Biochemist: The target is an XkdX family protein from Bacillota.

Target sequence: MAVNSLLTKAYAVNIYRYGNRTFASIPADYHTPVKQYAAENFSLSDIDQALANGYITEQEYTETLAYVPAA

Starting minibinder: SFEELKEALDELVEKIAEKVDGENKELAYHILELILDMAYSYRKGKNRDVEIARKDIFEILEELEKYLPDDVKELVEEFKKLLEEFLEED

A model of the two together, with the target as the first chain:
Amino acid sequence: MAVNSLLTKAYAVNIYRYGNRTFASIPADYHTPVKQYAAENFSLSDIDQALANGYITEQEYTETLAYVPAA
Amino acid sequence: SFEELKEALDELVEKIAEKVDGENKELAYHILELILDMAYSYRKGKNRDVEIARKDIFEILEELEKYLPDDVKELVEEFKKLLEEFLEED
Repeated sequence: MAVNSLLTKAYAVNIYRYGNRTFASIPADYHTPVKQYAAENFSLSDIDQALANGYITEQEYTETLAYVPAA
Repeated sequence: SFEELKEALDELVEKIAEKVDGENKELAYHILELILDMAYSYRKGKNRDVEIARKDIFEILEELEKYLPDDVKELVEEFKKLLEEFLEED
């Protein structure tokens, strides 16, 4: 089953920015692509805020940061 | 209003059910559900930044249009107009 890039973006926005979805509520095939999308497209502030708001777990936060390119 | 937006969405979903099959139909349903959730979250005060909400919602919706036949796109354009009005209401 191919991962759709538009749905990946929509999941990432709803998880990190809005808290309308959790990783547990979306297909497992989308978990890594969504974290990669967030790391590549959201600010570190957005990702930090997602953890602070309880939208993502500490494990998910750590995994997302691992995809952020090094300075 | 939210009720007008939801009526427009219901009409769009019915047209998609009639005209779109397979993966594009499932994609459209998932995307539209997420769009409504984002718009509703704005009205409930969960996200008060109208500029961010407009950017996210319209970018996603315009990309979705590319997967849809022309007669469905007409209803998407009507939905977009109502959505813009809804997001600007205060």

All structures and binding changes here are computed predictions, not laboratory measurements.

What does the binder variant I52→T/E89→M do?

Structural biologist: It ranks better and becomes the running best. Position 52, in helix 3, only grazes target R17 and Y18 with either side chain, and loop position 89 has no stable target contact before or after. Binder N47 stops packing against target Y18. These contacts don't explain the gain.

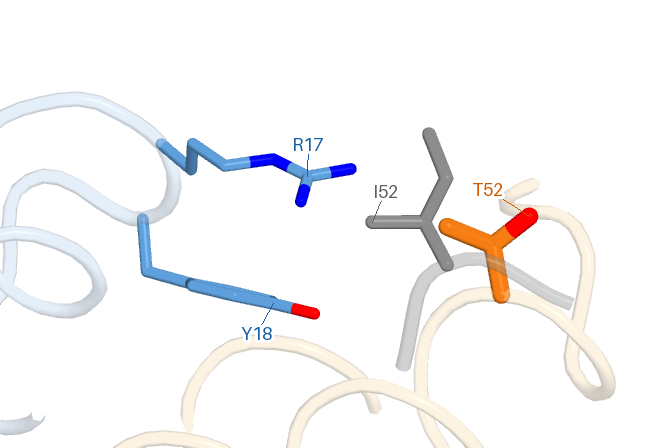
I52→T near target R17 and Y18, with the old side chain gray, the new one orange and target residues blue. In every panel, a dashed line is a polar contact in that particular model; only those that persist from model to model count as bonds in the text.

Biochemist: What about D56→K/I60→L, in helix 3?

Structural biologist: That ranks far worse. Binder D56 lies against target V13 and Y18, hydrogen-bonds to that tyrosine and forms a salt bridge with target R17. Lysine loses nearly all of this and may be repelled by the arginine. Leucine at 60 keeps target A10 but loses K9, so either substitution could contribute.

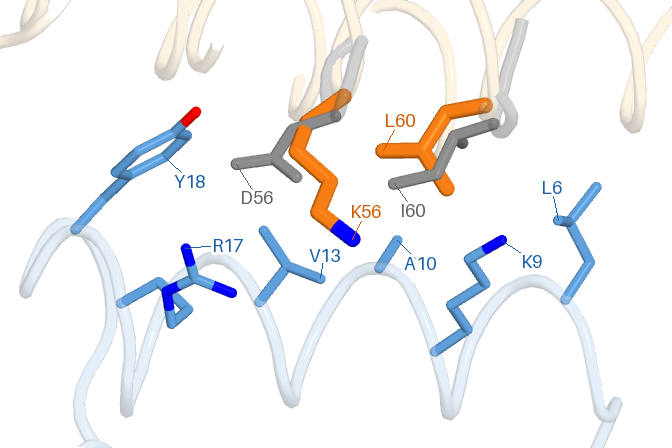
D56→K/I60→L with target K9, A10, V13, R17 and Y18.

Biochemist: And E63→Q/L64→P, further along that helix?

Structural biologist: The pair is expected to hurt. Both original side chains rest against target L6, and neither replacement holds a contact. Proline lacks the backbone NH that a helix uses for hydrogen bonding, so it may also distort this turn.

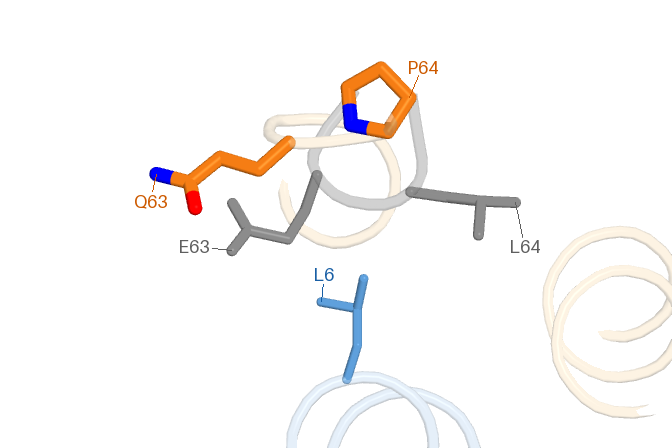
E63→Q/L64→P beside target L6.

Biochemist: How does L27→Q/L64→F fare?

Structural biologist: It ranks about the same, so the running best stays. In helix 2, glutamine at 27 keeps target N4 and L7, adds V3 and hydrogen-bonds to the N4 backbone. Phenylalanine at 64 still meets target L6. Other contacts come and go, with no net benefit.

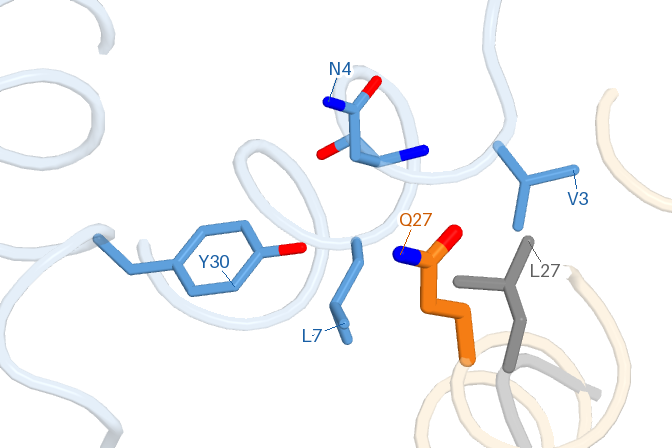
L27→Q among target V3, N4, L7 and Y30.

Biochemist: What happens with I31→V/E63→M?

Structural biologist: The predicted effect is neutral. Shortening residue 31 in helix 2 keeps target L6 but gives up L7, while methionine at 63 retains target L6 and adds K9. Both may be tolerated, or their effects may cancel.

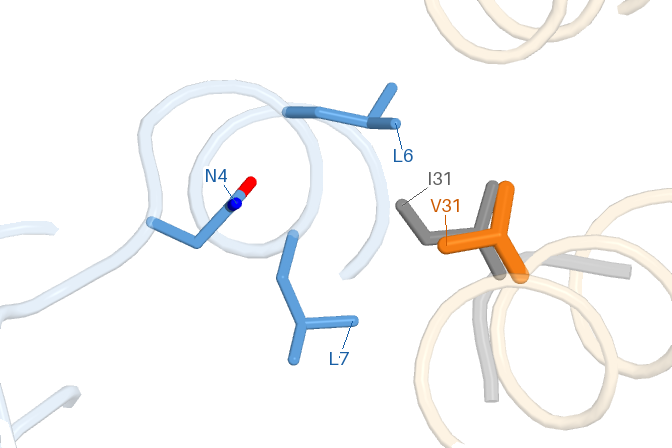
I31→V with target N4, L6 and L7.

Biochemist: And D10→R/D37→A?

Structural biologist: This variant is predicted to bind more tightly, and both substitutions carry forward. Alanine at 37, in helix 2, gives up a salt bridge to target R21 and packing against N20, but keeps the backbone hydrogen bond to N20. Binder R48 gains a hydrogen bond to the backbone of target R17. Position 10, in helix 1, makes no lasting contact either way. The salt bridge seems dispensable, though neither substitution can be credited alone.

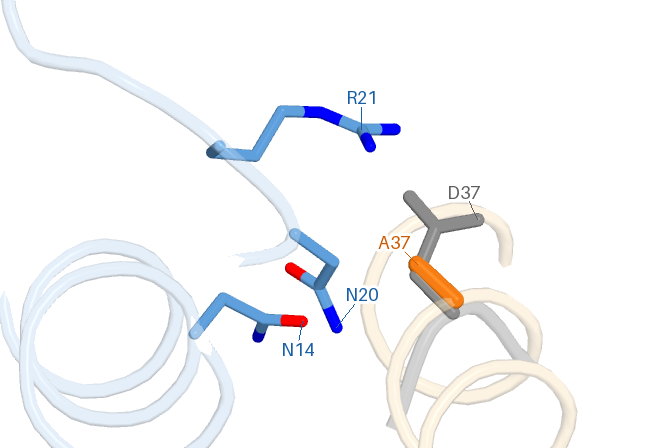
D37→A near target N14, N20 and R21.

Biochemist: What does L27→I/D56→S do?

Structural biologist: It ranks worse. Isoleucine at 27 keeps target N4 but loses L7. Serine at 56, short and uncharged, loses aspartate's network and only brushes target R17, and binder R48 lets go of that arginine too. A looser hold there is a plausible cause.

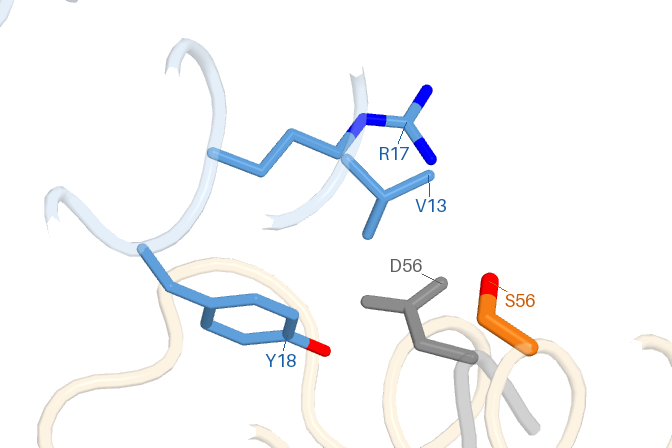
D56→S with target V13, R17 and Y18.

Biochemist: How about L34→V/L64→Y?

Structural biologist: The predicted effect is strongly negative. Binder L34, in helix 2, spans target A10, Y11, N14 and R21, while valine reaches only the first two. Binder M38 also loses target N14. Tyrosine at 64 still touches target L6, as phenylalanine did without apparent harm, so I suspect the shorter valine, although tyrosine's hydroxyl could matter.

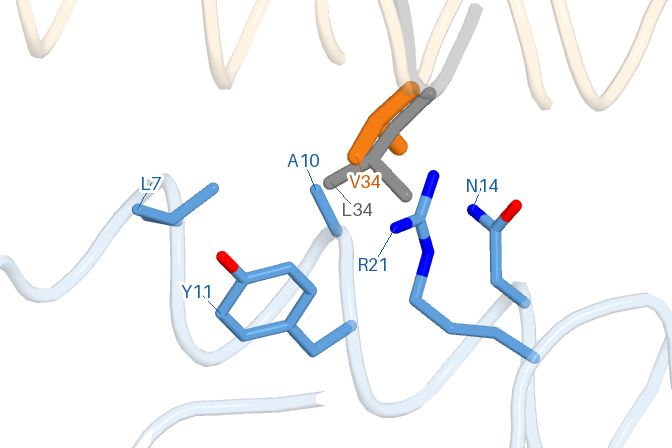
L34→V among target A10, Y11, N14 and R21.

Biochemist: And I31→V/M38→Y?

Structural biologist: Predicted binding is much weaker. Binder M38, in helix 2, nestles against target V13, N14 and Y18. Tyrosine gains hydrogen bonds to target N14 and the A10 backbone, but leaves Y18. Valine at 31 again loses target L7, as it did in a neutral variant, which points to the rigid ring at 38 fitting poorly despite its new bonds.

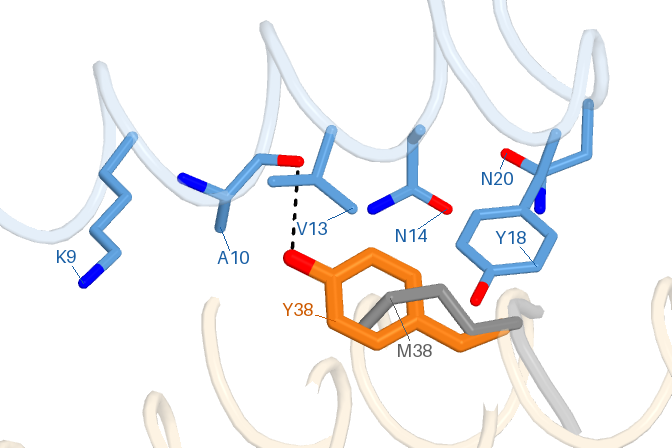
M38→Y with target A10, V13, N14 and Y18.

Biochemist: What comes of H30→Q/I60→K?

Structural biologist: It ranks far worse, and the binder can't be placed reliably, so its new contacts are unknown. Binder H30, in helix 2, only skimmed target L7, whereas I60 packed against target K9 and A10. Lysine there would probably bury a charge beside another positive side chain.

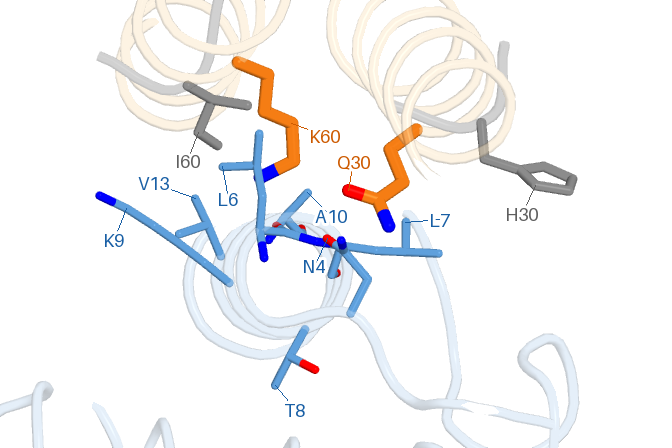
H30→Q/I60→K laid onto the earlier design's pose, with target L7, K9, A10 and V13.

Biochemist: And R48→N/D56→A?

Structural biologist: That is expected to hurt. From its loop, binder R48 lies against target R17 and Y18 and hydrogen-bonds to the R17 backbone, despite their like charges. Binder D56 engages the same pair. Neither replacement maintains a contact, so the loss likely reflects releasing this patch.

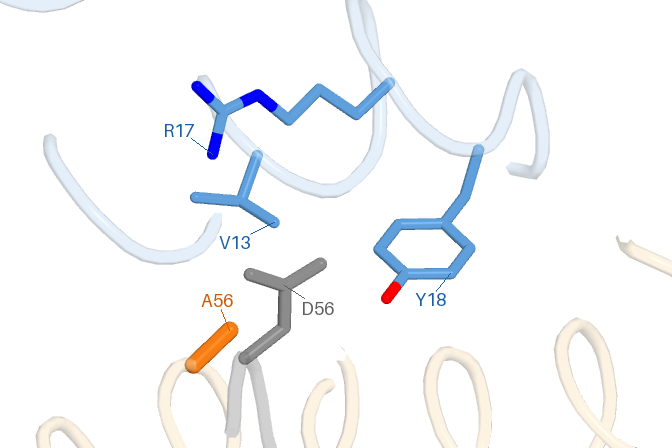
D56→A near target V13, R17 and Y18.

Biochemist: What about A37→W/D56→A?

Structural biologist: This one ranks far worse. Tryptophan keeps the backbone hydrogen bond to target N20 and adds packing there. But alanine again removes the interactions of binder D56, and binder R48 disengages from target R17. Losing aspartate is the recurring suspect, and tryptophan's bulk may add a cost.

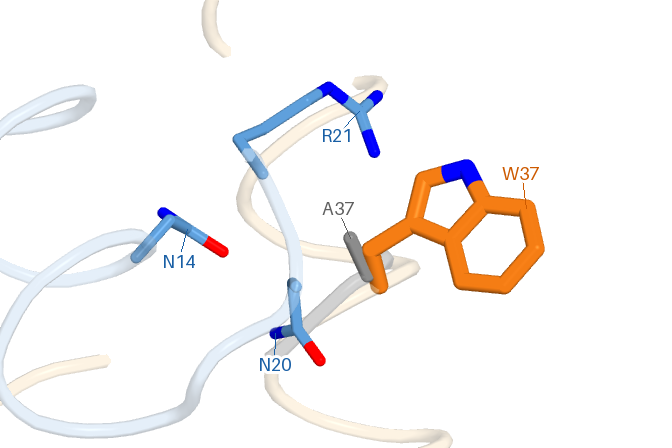
A37→W beside target N14, N20 and R21.

Biochemist: How does E63→I/L64→F compare?

Structural biologist: It comes out about level with the running best. Both positions touch target L6 before and after, so extra hydrophobic surface here seems to add little.

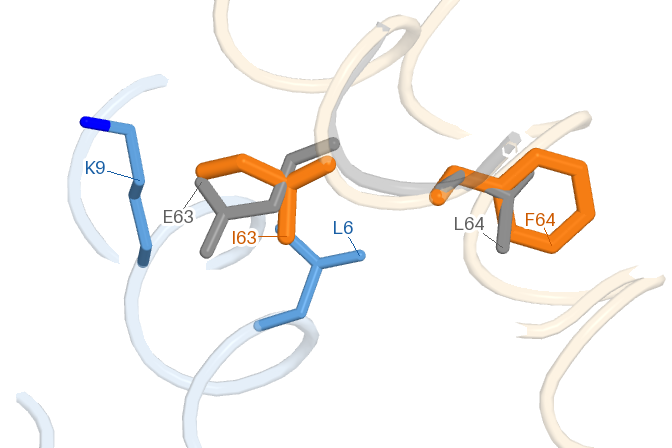
E63→I/L64→F with target L6 and K9.

Biochemist: And M38→R/E59→N?

Structural biologist: The pair is expected to hurt badly, and no dependable binding arrangement emerges. Arginine puts a charge where methionine lay against target V13, N14 and Y18. Asparagine removes the helix 3 charge that paired with target K9. Either could be responsible.

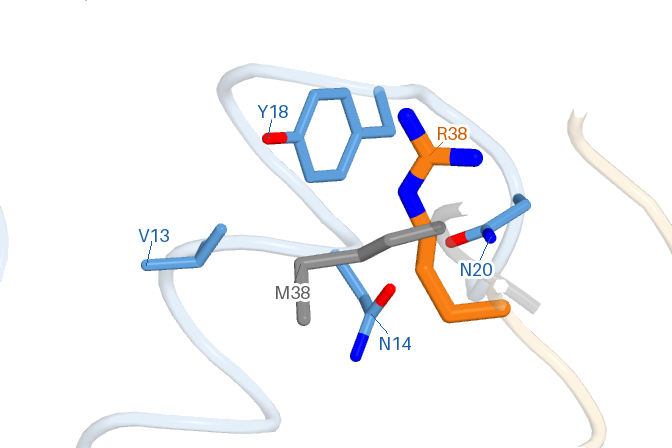
M38→R with target V13, N14, Y18 and N20.

Biochemist: What does R48→F/A53→I do?

Structural biologist: The ranking hardly moves. Phenylalanine keeps target Y18 but drops R17, while isoleucine at 53, in helix 3, turns a glancing contact with target Y18 into real packing. Binder M38 loses target V13. The gains and losses may balance.

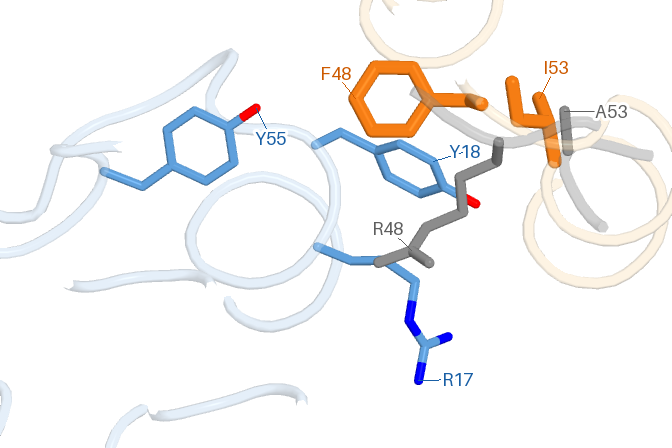
R48→F/A53→I near target R17, Y18 and Y55.

Biochemist: And M38→I/Y42→W?

Structural biologist: The predicted effect is positive, making this the running best. Isoleucine preserves methionine's contacts with target V13, N14 and Y18. One turn along helix 2, tryptophan reaches target Y18, where tyrosine had no consistent contact. Binder L34 also gains a backbone hydrogen bond to target N14. Fuller nonpolar cover of the target's tyrosine may explain the gain, but the substitutions aren't separated.

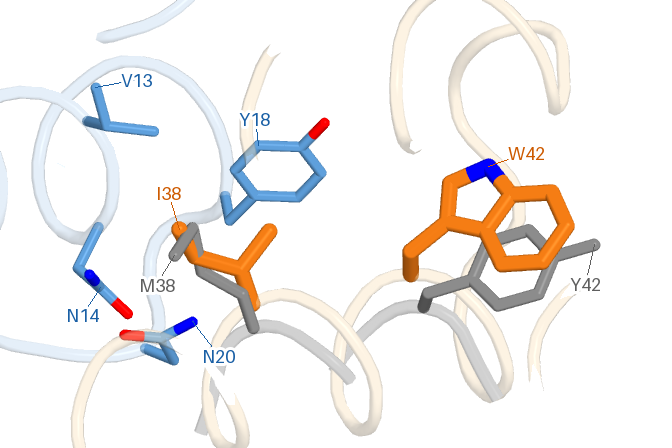
M38→I/Y42→W with target V13, N14, Y18 and N20.

Biochemist: How about N47→D/I60→L?

Structural biologist: Predicted binding is essentially unchanged. Loop residue 47 trades a hydrogen bond to the backbone of target R17 for a faint touch on Y55. Leucine at 60 keeps target K9 and A10 but loses V13. Its tolerance here suggests that lysine was the main problem in D56→K/I60→L.

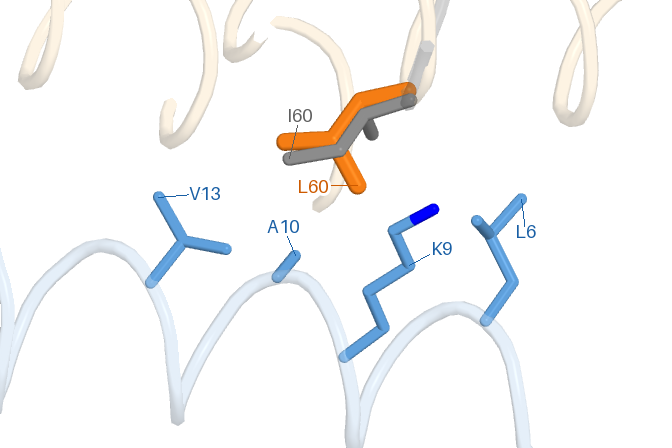
I60→L among target L6, K9, A10 and V13.

Biochemist: And T52→F/E63→L?

Structural biologist: It ranks about the same and isn't kept. Residue 52 stays marginal, grazing target Y18, and leucine at 63 adds target K9 to its L6 contact. Binder N47 and R48 lose their hydrogen bonds to the backbone of target R17, without evident net cost.

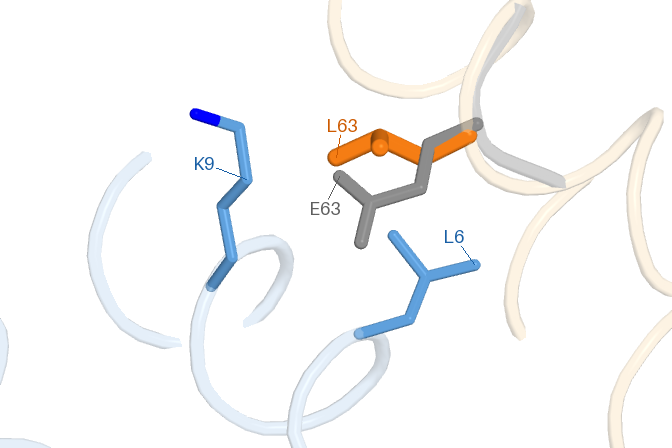
E63→L beside target L6 and K9.

Biochemist: Which design is best overall?

Structural biologist: The one carrying D10→R/D37→A/M38→I/Y42→W/I52→T/E89→M. It ranks far better than the start, and its interface is confidently predicted.

Final sequence: SFEELKEALRELVEKIAEKVDGENKELAYHILELILAIAYSWRKGKNRDVETARKDIFEILEELEKYLPDDVKELVEEFKKLLEEFLEMD

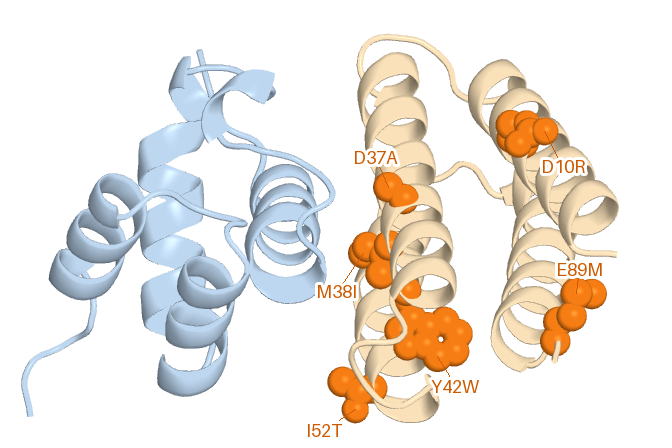
The final complex, with the target pale blue, the binder pale orange and side chains that differ from the start as orange spheres.

Biochemist: So what does this target want from a binder?

Structural biologist: The predictions favor a nonpolar face on helices 2 and 3, edged with polar partners, though paired substitutions make each preference an inference. That means leucine at 34 reaching target A10, Y11, N14 and R21, and isoleucine or leucine at 60 against target K9 and A10. Around target Y18, they favor isoleucine at 38 together with tryptophan at 42. Aspartate at 56 ties target R17 and Y18 together, and every variant replacing it ranks worse or far worse.

The best design also covers target L6 and L7 with binder L27, I31, L64 and Y67, pairs binder E59 with target K9, and hydrogen-bonds to target N20 through binder S41 and the backbone of a small A37. Position 63 accepts several nonpolar side chains and 64 accepts phenylalanine, without clear gain.

The predictions argue against positive charge at 38, 56 or 60, tyrosine at 38, a shorter side chain at 34 and proline at 64. They favor preserving the central packing and the aspartate at 56 over simply adding hydrogen bonds or hydrophobic bulk.